Q: The target is CG30392, from the insect group Endopterygota, and the binder is a nanobody. Every structure and outcome discussed here is computed, not measured in an assay. Residues are numbered sequentially along each chain.
Target sequence: MSSDPVATNECFDIEKLAAFYDNALVEDDDVRIDDYLESYEEVMKFFLLMGSVFKFVSSDVRTKMNILYEFRKHDQVEEQKHFDTIKTMLLYEKGAGLLVQKGYVSGSRTLLRLHRGLGI
Starting nanobody, the first reference: DVQLQESGGGSVQAGGSLTLSCTASGLNVPVPTMGWYRQAPGKERELIATIDLYLKITYKDSVQGRFIITRDNTGDNTKSTVTLQMNRLKPEDTAVYYCNTERLVDNEQTWGQGTRVTVSS

This is the structural model for those sequences.
Amino acid sequence: MSSDPVATNECFDIEKLAAFYDNALVEDDDVRIDDYLESYEEVMKFFLLMGSVFKFVSSDVRTKMNILYEFRKHDQVEEQKHFDTIKTMLLYEKGAGLLVQKGYVSGSRTLLRLHRGLGI
Amino acid sequence: DVQLQESGGGSVQAGGSLTLSCTASGLNVPVPTMGWYRQAPGKERELIATIDLYLKITYKDSVQGRFIITRDNTGDNTKSTVTLQMNRLKPEDTAVYYCNTERLVDNEQTWGQGTRVTVSS
Repeated sequence: MSSDPVATNECFDIEKLAAFYDNALVEDDDVRIDDYLESYEEVMKFFLLMGSVFKFVSSDVRTKMNILYEFRKHDQVEEQKHFDTIKTMLLYEKGAGLLVQKGYVSGSRTLLRLHRGLGI
Repeated sequence: DVQLQESGGGSVQAGGSLTLSCTASGLNVPVPTMGWYRQAPGKERELIATIDLYLKITYKDSVQGRFIITRDNTGDNTKSTVTLQMNRLKPEDTAVYYCNTERLVDNEQTWGQGTRVTVSS
């Protein structure tokens, strides 16, 4: 699992993200990306009820959800399952070297940012 | 809405080089595929290069080896810039070049205003 002295002095690190998901995968903790997106659609309904205070949060959340929707659609068009679950997404992006590729829009990083944006 | 800002066109002698740039921004970013099309007078608009979210690149055969497309994403994935380096330009490359984005979820396309490239013999 994650190396101990890393946690308190560093903000975000791709290797720490990978280690976090590796540890989660020891258990039966995987989540389908479609189900994850569905839960955020319910959260978006809540933001609609809260009014203008959550306008910027709603816009930011929708943008990040749309990144994941585009990857899911790309999988369907190409008949691939890279972005089927959180686990398959991370393993694909890590194994393909995409997490460190300049210019690549990472689904794993997008999901992490979405999660942190809501404080969950 | 997605907004596209193009730059880099102009006139050049045959054998010369030009670099086109296109920045996509707005609330509808990210876009899964960005690309360049061109349209010569009296001809159909044609696709010349694309780059997708995986950074997979496709070129039209007539520009393969001469044109180089690259993509860089900034602004928390709300802004994406594609660059087309055009080398060894020929008079046949004279056209208006258009930047394009396409969202796969709804097949919506957004087009730039076009950038004229003129290659003199």
The first trial alters two neighbors in CDR2, Leu53→His/Tyr54→Lys. What do the old residues touch, and how does the pair fare?

A: The reference has no pose reliable enough to read contacts from, so the roles of Leu53 and Tyr54 are unknown at this point. The pair swaps a nonpolar and an aromatic side chain for two more polar ones, one of them positively charged. It is disfavored by the calculation, and the reference stays as it is. The new version has no dependable pose either, so the contacts can't explain the result.

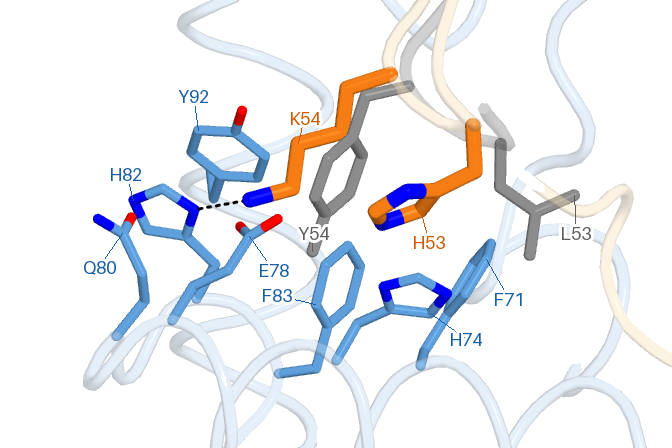
Leu53→His/Tyr54→Lys in close-up, with the old side chains gray, the new ones orange and target residues, including Phe71, His74 and Phe83, blue. Throughout, dashed lines are the polar contacts of just the one model drawn; the discussion ignores those that don't recur across predictions.

Q: The next trial stays in CDR2 with Asp52→Ser/Leu55→Arg. That removes a negative charge and puts a positive one where a nonpolar side chain was. What happens?

A: The old contacts are still unreadable. The double change is expected to reduce affinity, so it is dropped. No trustworthy pose emerges for Ser52 or Arg55, and nothing separates the effect of one from the other.

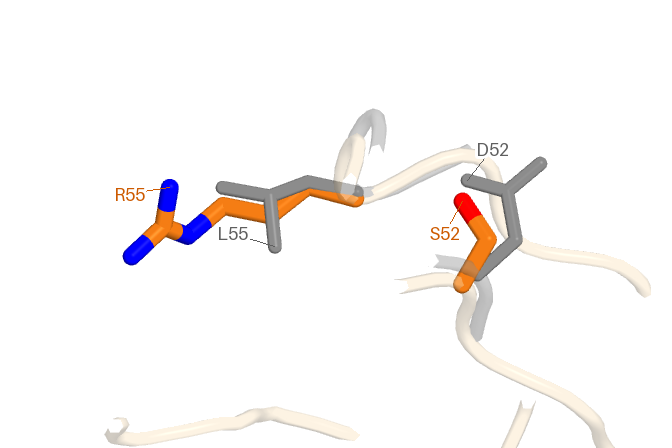
Asp52→Ser/Leu55→Arg, with the old binder laid onto the new pose and no target residue close enough to be drawn.

Q: What about Leu53→Lys/Leu55→Tyr, again on the starting design? One leucine becomes a charged chain, the other an aromatic one.

A: Neither leucine has a contact that can be trusted in the reference. This pair, too, is predicted to diminish binding, and the starting design remains the reference. Lys53 and Tyr55 also lack a settled pose, so the cause stays open.

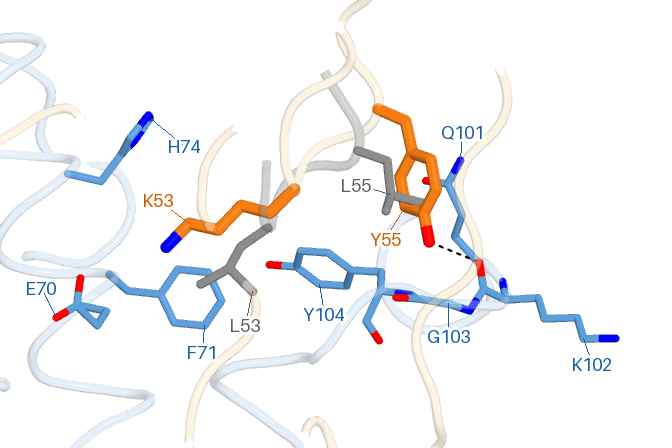
Leu53→Lys/Leu55→Tyr, shown with target residues including Glu70, Phe71, His74, Gln101 and Tyr104.

Q: Now a single change in CDR3, Asp106→Leu, which trades a negative charge for a nonpolar side chain. Does it matter?

A: Asp106 has no readable contact beforehand. The change is favored by the calculation, and Leu106 is carried into the new reference. The model now gives a pose that can be read, in which Leu106 only grazes the target's Glu70. With so slight a contact, the likelier benefit is the loss of a negative charge near an acidic residue, though that is an inference.

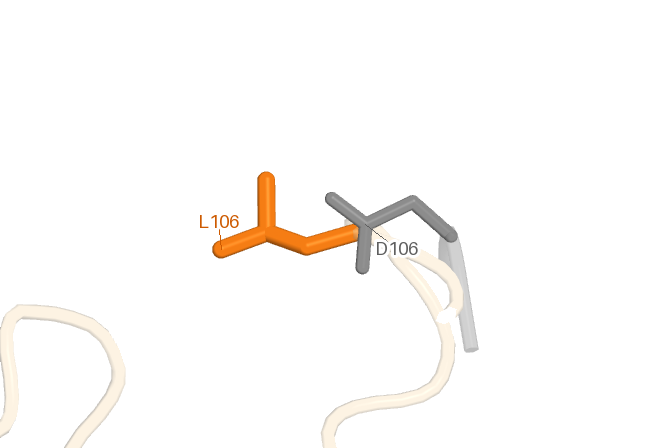
Asp106→Leu in close-up, with no target residue close enough to be drawn.

Q: With Leu106 in place, the next trial is Leu104→Phe, also in CDR3. What is Leu104 doing, and can a larger aromatic ring replace it?

A: The backbone of Leu104 hydrogen-bonds to the target's Glu70, while its side chain lies against Lys73 and His74. Phe104 is expected to reduce affinity, so Leu104 stays. The confident pose is lost with the change, which leaves no new contacts to compare. The added bulk may fit poorly, but the model can't show it.

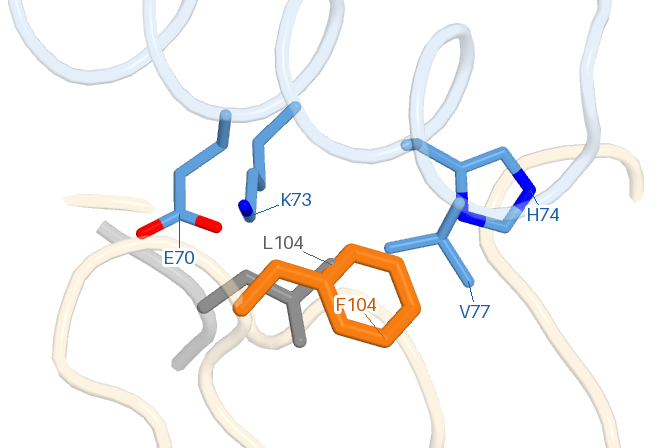
Leu104→Phe, shown with the target's Glu70, Lys73, His74 and Val77.

Q: Back to CDR2 for Tyr54→Val. How much would the tyrosine give up?

A: Quite a lot, on paper. Tyr54 packs against the target's Phe71, His74, His82 and Phe83, and its side chain hydrogen-bonds to both the backbone and the side chain of Asp75. Even so, Val54 is predicted to boost binding by a large margin, and it joins Leu106 in the reference. The smaller side chain sits against Phe71, Phe83 and Leu98. A compact nonpolar group probably suits this greasy patch well enough to outweigh the lost hydrogen bonds.

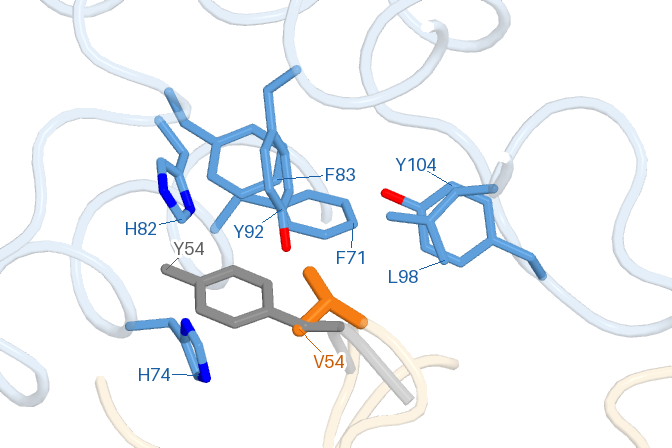
Tyr54→Val, shown with target residues including Phe71, His74, Phe83 and Leu98.

Q: On that reference, Leu53→Ser/Leu104→Phe alters CDR2 and CDR3 together. What does Leu53 touch now that the pose can be read?

A: Leu53 packs on the target's Glu70, Phe71 and His74, and Leu104 keeps the contacts described earlier. The pair is strongly disfavored by the calculation and is not kept. Ser53 has only slight contact with Phe71, His74 and Tyr104, whereas Phe104 retains the backbone bond to Glu70 and the packing on Lys73 and His74. Elsewhere, Val54 gains contact with the target's Tyr104, and the binder's Val105 loses Lys73. The visible loss at position 53 fits a small polar side chain filling less of a nonpolar contact, but the trial can't divide the blame.

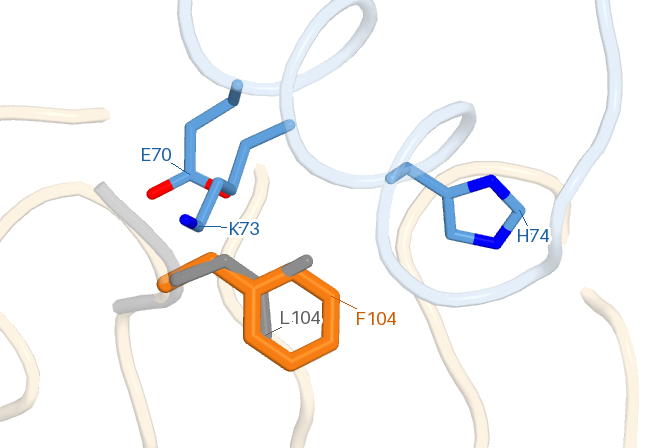
The Leu104→Phe part of the double change, shown with the target's Glu70, Lys73 and His74.

Q: Then Leu104→Gly alone, which strips away the side chain altogether. Is the backbone bond to Glu70 enough?

A: That bond doesn't survive here. The change is predicted to diminish binding, and Leu104 remains. Gly104 makes only faint contact with Glu70 and Lys73, and the binder's Val105 loses its packing on Tyr69, Glu70 and Lys73. Val54 does pick up Tyr104. Without a side chain to pack, this part of CDR3 seems to be held less firmly.

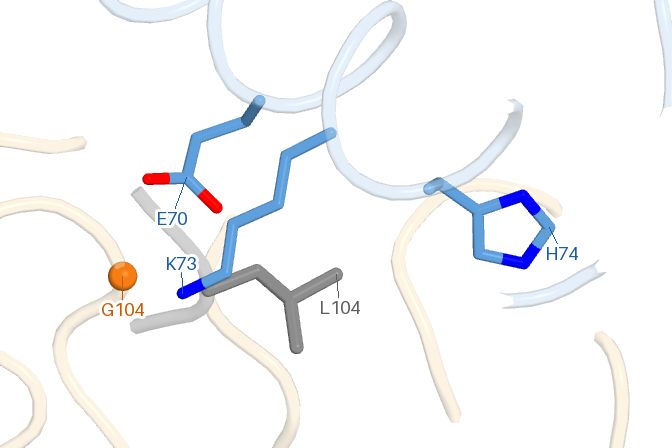
Leu104→Gly, shown with the target's Glu70, Lys73 and His74.

Q: Next is Leu53→Asn, similar in size to leucine but polar. Can it stand in against Glu70, Phe71 and His74?

A: It is expected to reduce affinity greatly, so the reference is unchanged. Asn53 still packs on Phe71 and His74 but loses Glu70, and the neighboring Leu55 loses its contact with Leu98. A polar amide is probably a poor match for the nonpolar surface of Phe71.

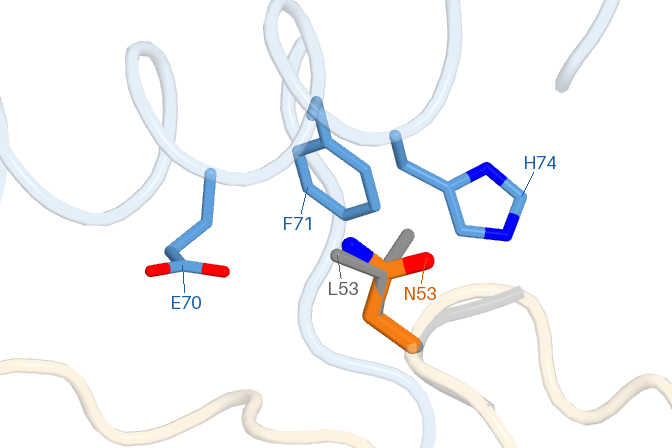
Leu53→Asn, shown with the target's Glu70, Phe71 and His74.

Q: If polarity is a concern, what about Leu53→Trp, which is large and mostly nonpolar?

A: The same three contacts are at stake, and the calculation disfavors this change by a wide margin too. Leu53 stays. No reliable pose is found for Trp53, so the contacts give no direct reason; its size is a plausible problem, no more.

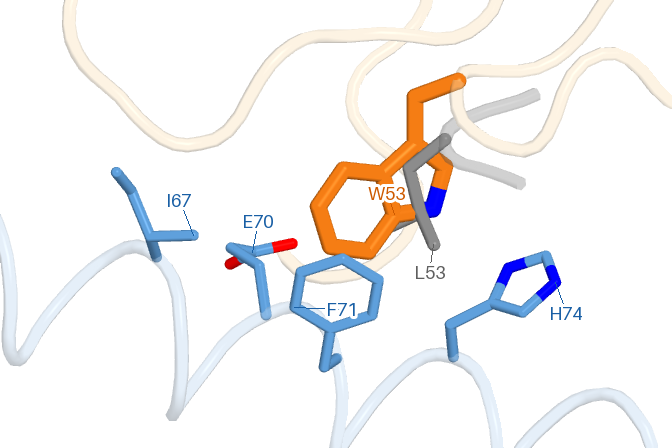
Leu53→Trp, shown with the target's Ile67, Glu70, Phe71 and His74.

Q: Now two CDR3 changes together, Arg103→Ser/Val105→Tyr. Arg103 could be expected to like an acidic neighbor. Does it?

A: Arg103 merely skims Glu70 in the reference. Val105 does more: it packs on Tyr69, Glu70 and Lys73, and its backbone hydrogen-bonds to Glu70. The pair is favored by the calculation, so Ser103 and Tyr105 join Val54 and Leu106 in the reference. Ser103 hydrogen-bonds to Glu70, while Tyr105 keeps the backbone bond and the packing on Tyr69 and Glu70 but gives up Lys73. Pro30 also gains Thr63, and Leu104 gains Val77. The added polar bond to Glu70 may help, but the two changes can't be credited separately.

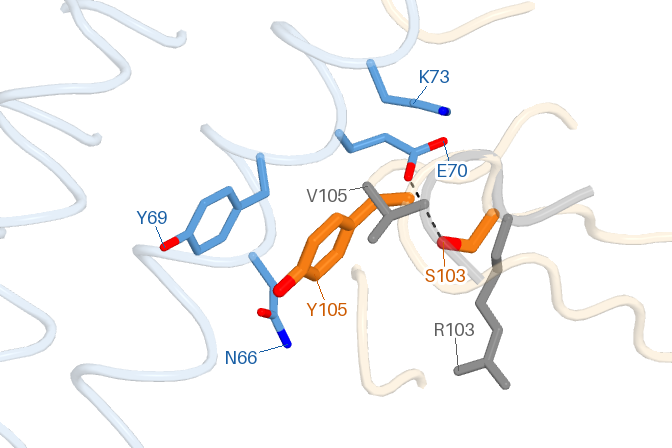
Arg103→Ser/Val105→Tyr, shown with the target's Asn66, Tyr69, Glu70 and Lys73.

Q: Leu104→Gly comes round again, this time on the updated reference. Is the result any different?

A: Leu104 now packs on Lys73, His74 and Val77 as well as making its backbone bond to Glu70. This time the calculation sees almost no difference, and the reference is kept. Gly104 loses the packing but holds the backbone bond, which it did not do before. The framework residue Asn77 also loses contact with the target's Val105. Keeping that bond may be why the loss is better tolerated here.

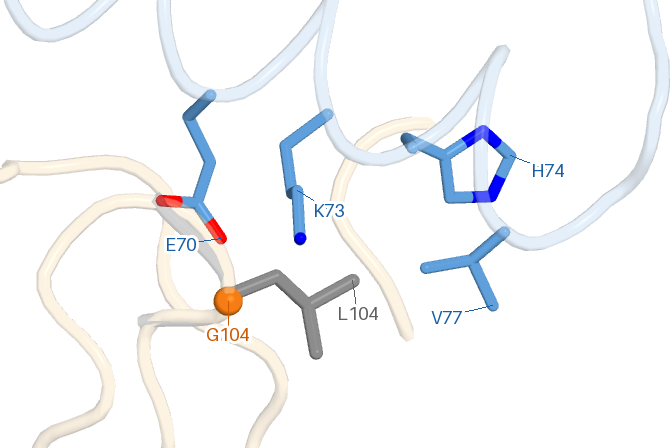
Leu104→Gly on the updated reference, shown with the target's Glu70, Lys73, His74 and Val77.

Q: What of Pro32→Ser in CDR1?

A: Pro32 has no lasting contact with the target, and neither does Ser32. Predicted binding is essentially unchanged, so Pro32 stays. Nearby contacts reshuffle: Asn28 trades its backbone bond to Asn66 for a side-chain bond to the backbone of Thr63 and packing on Ile67. Pro30 gains the target's Val105, while Val29 loses Asn66 and Glu70. These gains and losses may roughly cancel.

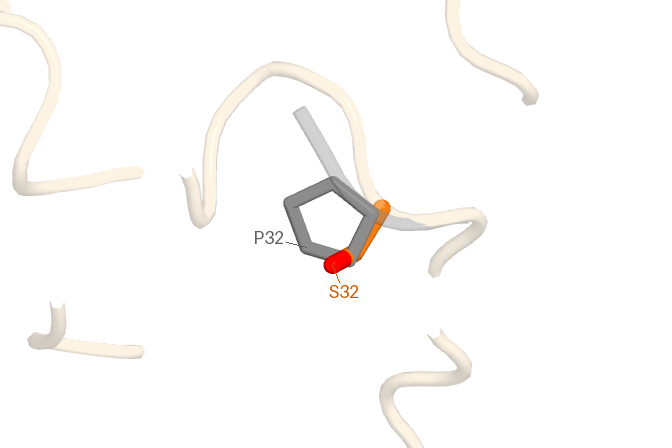
Pro32→Ser in close-up, with no target residue close enough to be drawn.

Q: And Leu53→Ile, a much gentler change at that sensitive position?

A: Leu53 still packs on Glu70, Phe71 and His74. The calculation rates the two about equally, and leucine is retained. Ile53 touches the same three residues, as might be expected of a nonpolar side chain of the same size.

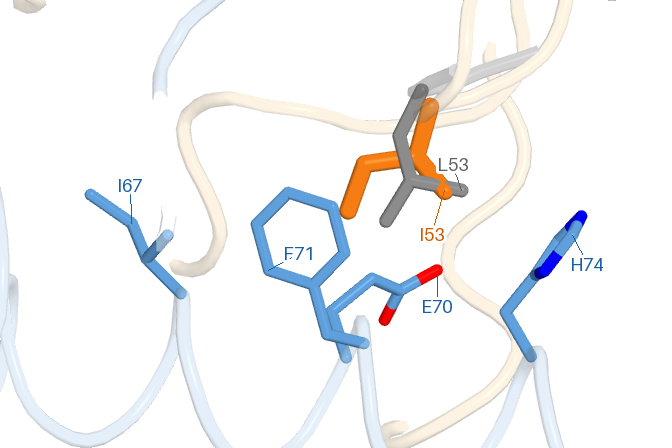
Leu53→Ile, shown with the target's Ile67, Glu70, Phe71 and His74.

Q: Next, Asn28→Ser/Leu104→Ile, one change in CDR1 and one in CDR3. What is at risk?

A: Asn28 offers a backbone hydrogen bond to Asn66, and Leu104 has its backbone bond to Glu70 plus packing on Lys73, His74 and Val77. No meaningful shift in affinity is expected, and the reference stands. Both backbone bonds persist. Ile104 loses His74 but keeps Lys73 and Val77, and Tyr105 regains Lys73. The largely preserved contacts fit the flat result.

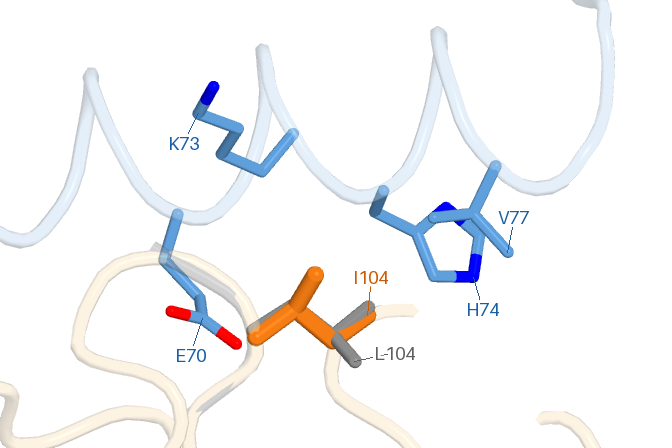
The Leu104→Ile part of the double change, shown with the target's Glu70, Lys73, His74 and Val77.

Q: Does Asn107→Gly, further along CDR3, change anything?

A: Asn107 makes no steady contact with the target, and Gly107 makes none either. Predicted binding stays about level, so the change isn't adopted. The one recorded loss is the framework residue Asn73 packing on the target's Gly103, which appears to matter little.

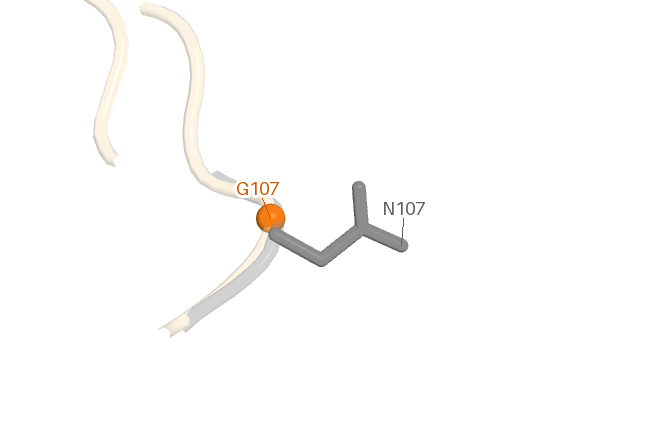
Asn107→Gly in close-up, with no target residue close enough to be drawn.

Q: Which design is best overall, then?

A: The one carrying Tyr54→Val, Arg103→Ser, Val105→Tyr and Asp106→Leu. It is predicted to bind far better than the starting design, and its modelled interface is confident.
Final nanobody: DVQLQESGGGSVQAGGSLTLSCTASGLNVPVPTMGWYRQAPGKERELIATIDLVLKITYKDSVQGRFIITRDNTGDNTKSTVTLQMNRLKPEDTAVYYCNTESLYLNEQTWGQGTRVTVSS

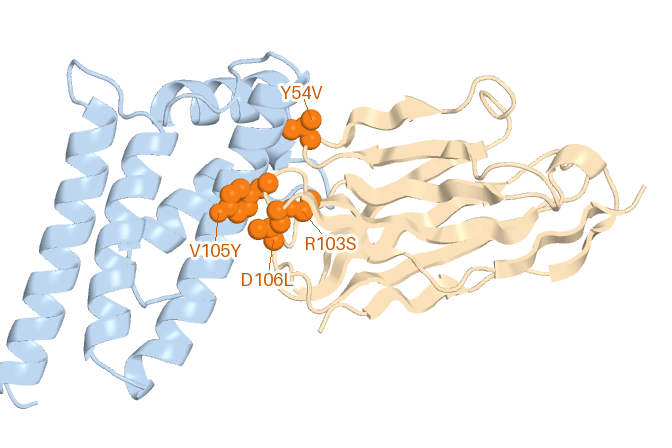
The whole final complex, with the target pale blue, the binder pale orange and the side chains that differ from the start shown as orange spheres.

Q: What does this target want from a binder?

A: The predictions favor nonpolar CDR2 side chains of moderate size against Phe71 and its neighbors. At 53, leucine or isoleucine suits Glu70, Phe71 and His74; asparagine and tryptophan are each strongly disfavored, and serine, histidine and lysine fare badly in pairs. At 54, valine is much preferred to tyrosine, against Phe71, Phe83 and Leu98. Leu55 packs on Gln101 and Tyr104, and arginine or tyrosine there does poorly, though only in paired changes. Asp52 hydrogen-bonds to His74 in the final model; its one replacement also came in a losing pair.

In CDR3, the predictions favor meeting Glu70 with hydrogen bonds: from the Ser103 side chain and from the backbones of Leu104 and Tyr105. The gain from Ser103 and Tyr105 is known only for the two together. At 104, leucine is a sound choice, and isoleucine looks tolerable alongside Asn28→Ser. Phenylalanine is disfavored, while glycine is harmful in one background and neutral in another. At 106, leucine is preferred to aspartate, so a negative charge near Glu70 is best avoided.

CDR1 adds support through Asn28, Val29, Pro30 and Val31, which line Thr63, Asn66, Ile67, Glu70 and the target's Val105. The changes tried at 32 and 107 make little difference, so the predictions give more reason to attend to 53, 54 and the Glu70 contacts.